# Point mutations in a minibinder against Anaeramoeba flamelloides vacuolar protein-sorting-associated protein 25

Target sequence: MSFIWPRYYNLPPFFTLQPVLQTQKKQLQLWCDLILAYTRSKNIHMIDLTEAEDSELFNNKKIERKLTRQSITVVLGYLIDRGNAKWVDKTKEKIQIVWRKPLEWANLIYNWATDNGFINQICTVYELREGDMTQNEEFFGLDIQVFMQALSKLEQKGKAKVFQSESTNESGVKFFA

Starting binder sequence: QKLEEMEEEIERMKYEISFAFELYIILVEKEEEEDDENEEKIDELMEELERRDEDLRRLEEEFRKEEEREKKR

Computed backbone of the complex, before any changes:
Amino acid sequence: MSFIWPRYYNLPPFFTLQPVLQTQKKQLQLWCDLILAYTRSKNIHMIDLTEAEDSELFNNKKIERKLTRQSITVVLGYLIDRGNAKWVDKTKEKIQIVWRKPLEWANLIYNWATDNGFINQICTVYELREGDMTQNEEFFGLDIQVFMQALSKLEQKGKAKVFQSESTNESGVKFFA
Amino acid sequence: QKLEEMEEEIERMKYEISFAFELYIILVEKEEEEDDENEEKIDELMEELERRDEDLRRLEEEFRKEEEREKKR
């Protein structure tokens, strides 16, 4: 299923930060919503800004308009303030995108376990995040710290138990009914 | 001065675009049970914004050319 672009994606001024502050605030909210919808649609958990500058997300080639790198940084600042993004490190070249809250991720993981017959079975964190069985799931490739936060939510509800290992990827997870 | 007048016109055009942009967004978000009249207004406003944006780009380029001429003295 292809991503459906919102109408404002083809509006040339959408790609220039607007000078009226009320309008700019609305514009930035729309950009945040677009980034989250797009990344969710493509299952993109991390954006490399150098590659993304010229990608379809920030560069609409049909109308020949793109966000400047400076404008992208402003938009991403809003996304971080909303709790939907985090810089990978101090270089600010890569940004993690998280379109769901930890509890929402927890529910997706638990429902997968229920639907696929993994109740009372032990899986590794690696098998759940990067394994063959989950490669079509929304949480495939999810940042490991966010993934572990999601598992913690399930433990608090008595729906899972995490068996810590020296390597987080080798930690075990057992889901309960 | 000519550059000052061009800068003022550029700023005016940017603000006019910004107000039209917000109106466009309001109409689009009003959504849902779309009537044909609202769709036509959205299309007309998009065309207007395309024209205004192009006009602004042209004036900005003229500004840069005039700036270069004044540097040459």
């Amino acid at each position: 299923m292809s991503f459906i672009w919102p109408r404002y994606y083809n509006l040339p001024p959408f790609f220039t930060l607007q000078p009226v502050l009320q309008t700019q605030k609305k514009q930035l909210q729309l950009w945040c919503d677009l980034i989250l919808a797009y990344t969710r649609s493509k299952n993109i958990h991390m954006i490399d800004l150098t590659e993304a500058e010229d990608s379809e997300l920030f560069n609409n080639k049909k109308i020949e308009r793109k966000l400047t790198r400076q404008s992208i940084t402003v938009v991403l600042g809003y996304l971080i303030d909303r709790g939907n993004a985090k810089w990978v490190d101090k270089t600010k070249e890569k940004i993690q995108i998280v379109w769901r809250k930890p509890l929402e991720w927890a529910n997706l993981i638990y429902n997968w376990a229920t639907d696929n017959g993994f109740i009372n079975q032990i899986c590794t964190v690696y098998e759940l995040r990067e394994g063959d069985m989950t490669q079509n799931e929304e949480f495939f490739g999810l940042d490991i710290q966010v993934f572990m936060q999601a598992l913690s939510k399930l433990e608090q509800k008595g729906k899972a138990k995490v068996f810590q290992s020296e390597s987080t990827n080798e930690s075990g997870v057992k889901f309960f009914a | 001065q000519k550059l000052e007048e061009m800068e003022e016109e550029i700023e005016r055009m940017k603000y006019e675009i910004s107000f039209a942009f917000e109106l466009y967004i309001i109409l689009v978000e009003k959504e849902e049970e779309e009537d044909d009249e609202n769709e036509e207004k959205i299309d007309e406003l998009m065309e207007e914004l395309e024209r205004r944006d192009e006009d602004l780009r042209r004036l900005e380029e003229e500004f840069r050319k005039e700036e270069e001429r004044e540097k040459k003295r």

The site on vacuolar protein-sorting-associated protein 25 is largely helical. Target Y8, L11, P12, P13, F14 and L30 form a mostly nonpolar surface, extended by a loop carrying Q18, P19 and V20 and flanked by the basic residues R7, K26 and R65. The 73-residue binder meets it with two helices, and its F21 makes the broadest contact.

All structures and effects on binding are computed predictions, not measurements. Each step mutates the parent, meaning the best design so far. Residues belong to the binder unless marked as the target's.

Step 1. I17->F replaces a helix 1 isoleucine that rests on target P13. The predicted interface is far worse than the parent's. No reliable bound arrangement emerges, so new contacts cannot be assigned; the phenyl ring may be too bulky for the space beside the proline.

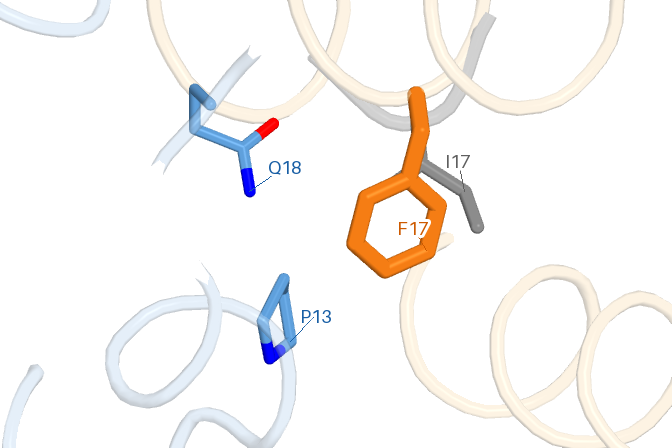
I17->F near target P13 and Q18, with the old side chain gray, the new one orange and target residues blue. Dashes in these pictures mark polar contacts in a single prediction; the discussion ignores those that don't recur across predictions.

Step 2. I25->L alters a helix 1 residue lying against target L30. The variant is predicted to perform on par with the parent and is not kept. Leucine holds the same contact, although F21 loses target P13. The two isomers seem to offer equivalent nonpolar surface here.

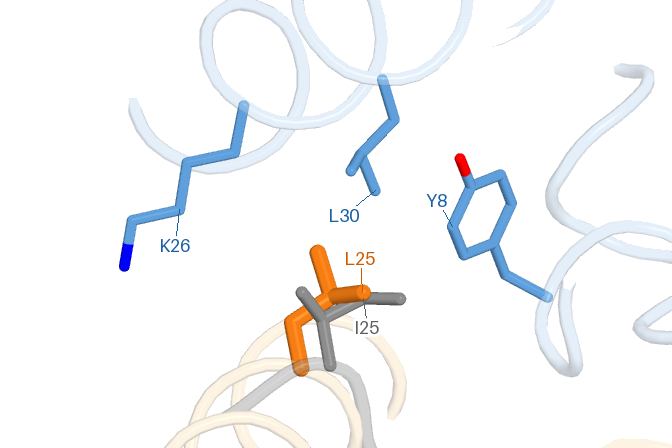
I25->L with target Y8, K26 and L30.

Step 3. Y24->R exchanges a helix 1 ring that sits against target Y8 and L11. Predicted affinity is severely compromised. The binder cannot be placed with confidence, plausibly because a flexible, charged chain is a poor substitute for an aromatic face on this hydrophobic patch.

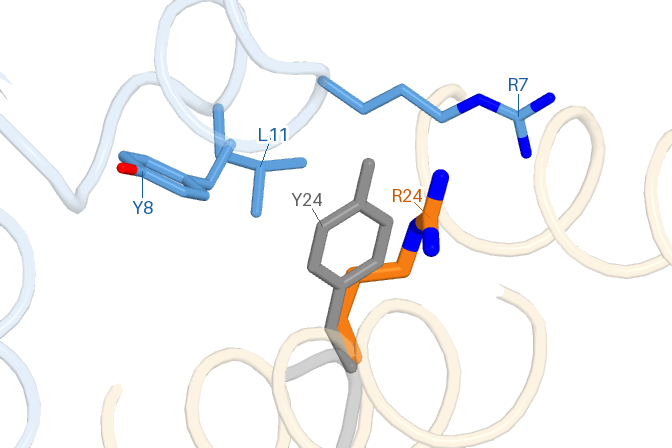
Y24->R with target R7, Y8 and L11.

Step 4. I25->V shortens the side chain touching target L30. Modelled affinity stands level with that of the parent, which is retained. Valine meets target K26 instead, Y24 gains a hydrogen bond to the backbone of target Y8, and M46 loses target N10. Position 25 appears tolerant of modest changes in aliphatic shape.

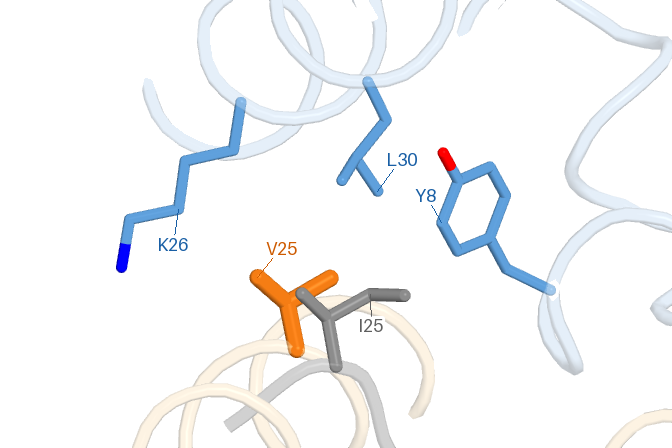
I25->V with target Y8, K26 and L30.

Step 5. V28->I enlarges a helix 1 residue that only grazes target R7. The prediction suggests no real difference in affinity, and valine stays. Isoleucine makes fuller contact with that arginine, but extra packing against a flexible, charged side chain probably adds little.

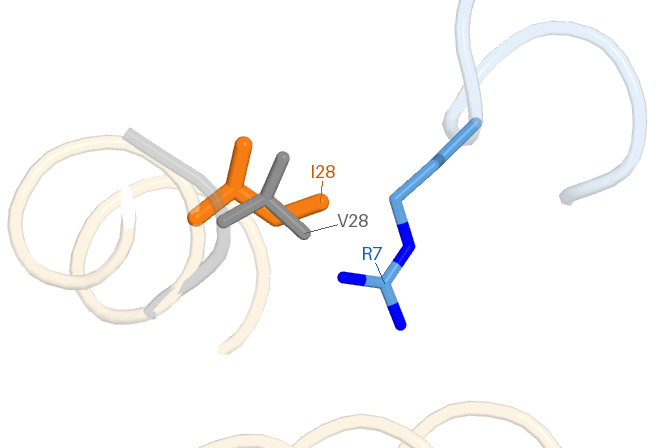
V28->I beside target R7.

Step 6. R57->Q neutralizes a helix 2 arginine that lies against target R65 despite their like charges. The computed interface is worse than the parent's. Glutamine forms a hydrogen bond to target R65 but gives up the packing. Relieving an apparent repulsion is evidently not enough to help here.

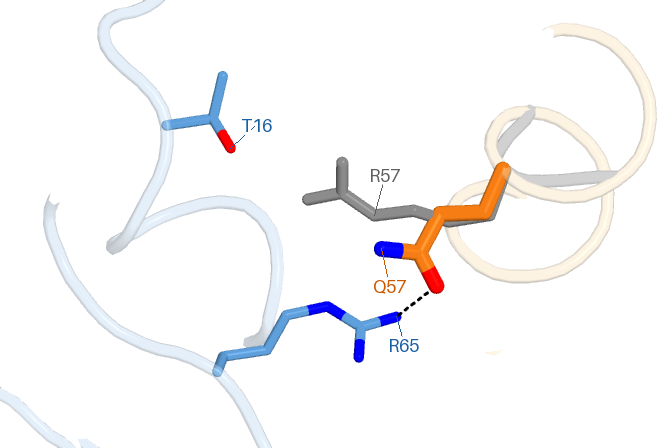
R57->Q with target T16 and R65.

Step 7. S18->I replaces a helix 1 serine that hydrogen bonds to target Q18 and fits against the target loop from Q18 to V20. The variant is predicted to perform far worse than the parent. It yields no credible complex. Isoleucine cannot supply the side-chain hydrogen bond, and its branched bulk probably crowds the loop.

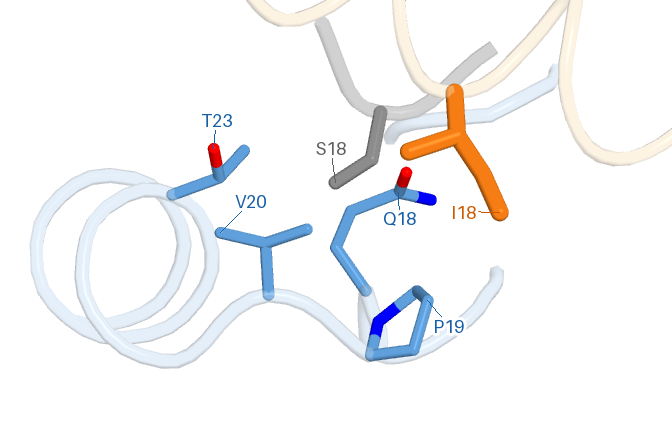
S18->I with target Q18, P19, V20 and T23.

Step 8. M46->Q puts an amide in place of a helix 2 methionine touching target N10 and L11. Predicted affinity is essentially unaltered, and methionine stays. Glutamine hydrogen bonds to the backbone of target N10, while D43 gains a salt bridge with target R7. These polar contacts may offset the lost packing.

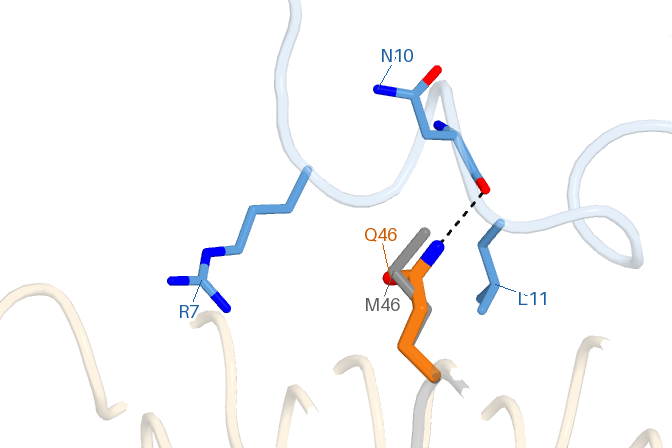
M46->Q with target R7, N10 and L11.

Step 9. V28->M lengthens the residue that skims target R7. Modelled affinity stands above that of the parent, and the mutation is carried forward. Methionine reaches target Y8 and L30, nonpolar partners that the shorter, branched valine and isoleucine miss, which likely explains the gain. Elsewhere, the S18 backbone hydrogen bonds to target T23, Y24 bonds to the backbone of target Y8, and D43 pairs with target R7. F21 loses target P13, and M46 loses target N10.

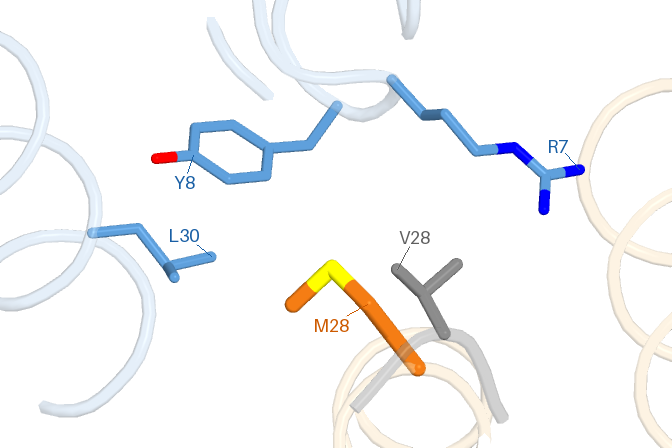
V28->M with target R7, Y8 and L30.

Step 10. L49->A trims a helix 2 leucine that, in the current parent, contacts target L11 and P13. The predicted interface is far worse than the parent's. No dependable binding geometry is found. A methyl group probably leaves a gap where leucine anchors helix 2 to the hydrophobic surface.

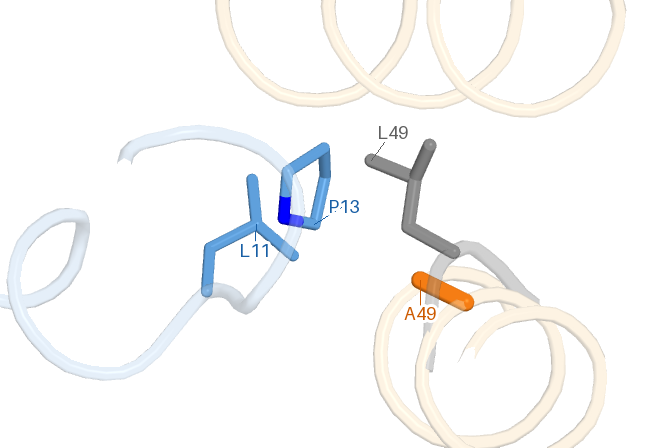
L49->A with target L11 and P13.

Step 11. R57->Y substitutes a ring for the arginine alongside target R65. The variant is expected to perform on par with the parent, so arginine stays. Tyrosine removes the like-charge pairing and makes only glancing contact with target R65. Since glutamine also loses the packing, the contacts do not explain why the two substitutions fare differently.

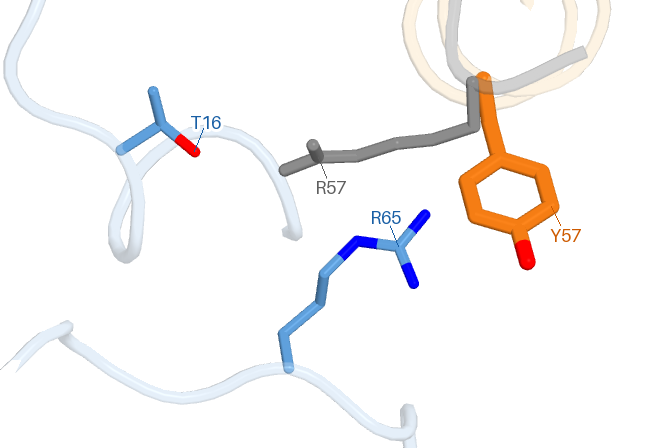
R57->Y with target T16 and R65.

Step 12. D53->S replaces a helix 2 aspartate that touches target P12 and P13 and forms a salt bridge with target R65. Predicted affinity is improved, and V28->M + D53->S becomes the parent. Serine keeps only target P12. F21 regains target P13 and M46 reaches target R7, while E31 loses a salt bridge with target R7 and E50 loses target P12. A small, neutral side chain may fit beside the prolines well enough to outweigh the lost ion pairs.

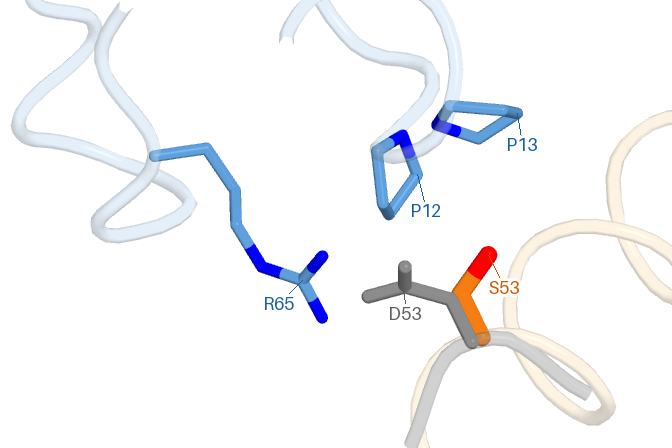
D53->S with target P12, P13 and R65.

Step 13. Y15->R exchanges a helix 1 tyrosine lying over target P19 and V20. Computed affinity stands level with that of the parent, which is retained. Arginine merely brushes target V20, and S18 shifts its packing from target P19 to target T23. The ring's contact with this loop appears dispensable.

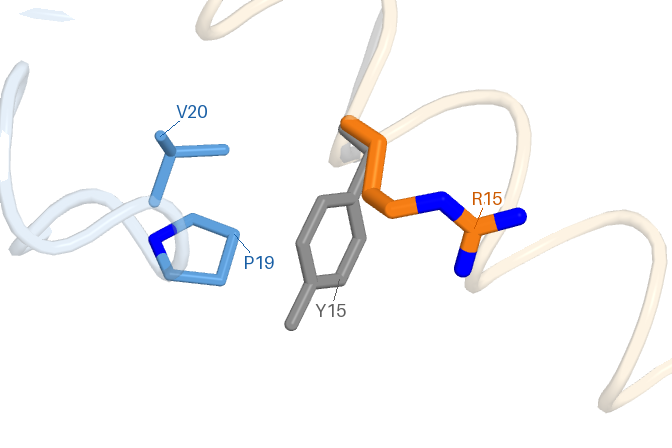
Y15->R with target P19 and V20.

Step 14. S53->V places a branched, nonpolar residue where serine meets target P12. The prediction points to a loss in affinity. Valine touches both target P12 and P13, while F21 loses target P13, S18 loses target P19 and M46 loses target R7. New salt bridges, from E22 to target K26 and from E31 and E39 to target R7, do not compensate. Like aspartate, valine may take up too much room beside the prolines.

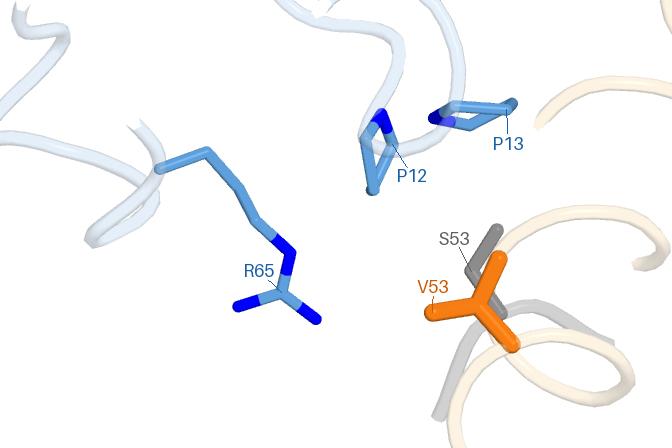
S53->V with target P12, P13 and R65.

Step 15. I42->D introduces an acid at a helix 2 position in marginal contact with target R7. The modelled interface is worse than the parent's. Aspartate remains just as marginal, forming no salt bridge, and F21 loses target T23. The contacts explain little, though aspartate may weaken the helix or the binder's internal packing.

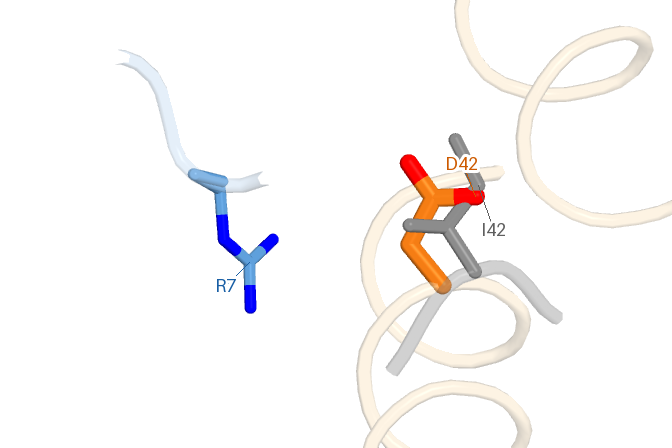
I42->D beside target R7.

Step 16. Y24->W enlarges the ring that contacts target Y8 and L11 and hydrogen bonds to the backbone of target Y8. The variant is predicted to perform on par with the parent and is not kept. Tryptophan loses the hydrogen bond but holds both packing partners and adds target R7. E29 gains a salt bridge with target K26, whereas M28 loses target Y8 and L30, and M46 loses target R7. The larger ring seems to gain contact at its neighbors' expense.

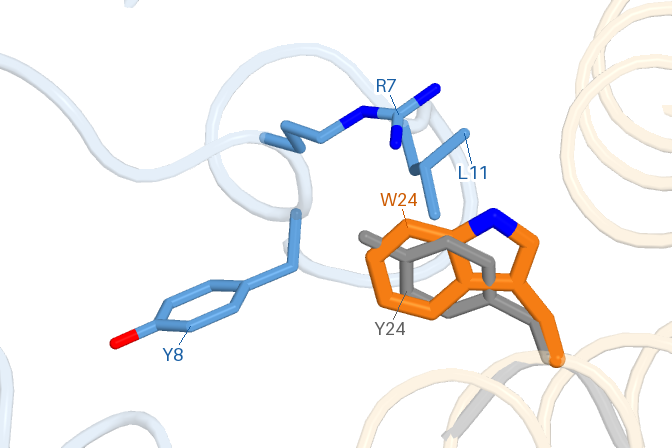
Y24->W with target R7, Y8 and L11.

Step 17. Y24->H substitutes a smaller, more polar ring for the tyrosine on target Y8 and L11. Expected affinity is severely compromised. Histidine retains only target L11, and E22 loses target Q22 and K26, although M28, E29 and E50 pick up target R7, K26 and P12, respectively. Together with arginine and tryptophan, this suggests that position 24 needs an aromatic face large enough to span target Y8 and L11.

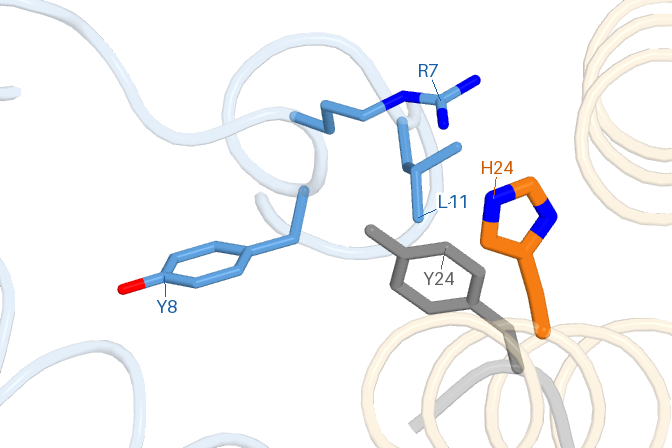
Y24->H with target R7, Y8 and L11.

The best design overall is V28->M + D53->S. Its interface is modelled with confidence, and it is predicted to bind far better than the starting design.

Final binder sequence: QKLEEMEEEIERMKYEISFAFELYIILMEKEEEEDDENEEKIDELMEELERRSEDLRRLEEEFRKEEEREKKR

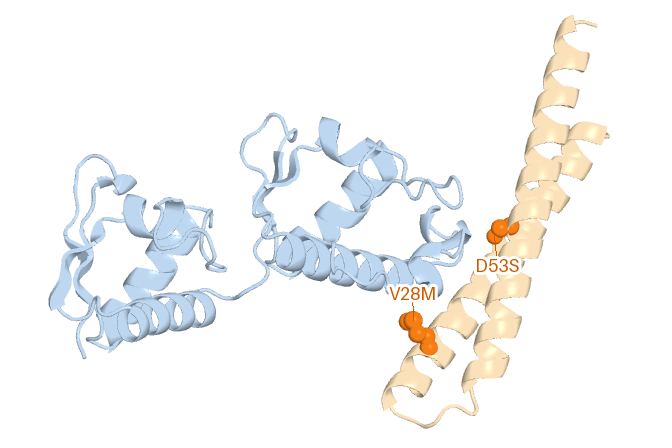
The final complex, with the target pale blue, the binder pale orange and the mutated side chains M28 and S53 as orange spheres.

The predictions favor a binder that covers the target's nonpolar surface with closely fitted side chains. Around the broad contact made by F21, they favor isoleucine at 17 against target P13, a large aromatic at 24 across target Y8 and L11, methionine at 28 reaching target Y8 and L30, and leucine at 49 on target L11 and P13. Small, polar serine is preferred at 18, beside the target loop, and at 53, beside target P12. Positions 15, 25 and 46 tolerate the substitutions tried.

The predictions disfavor added bulk at 17, 18 or 53, arginine or histidine at 24, truncation at 49, aspartate at 42 and glutamine at 57. Extra salt bridges to the target's basic residues do not reliably raise predicted affinity, and the fit of the nonpolar core appears to matter more.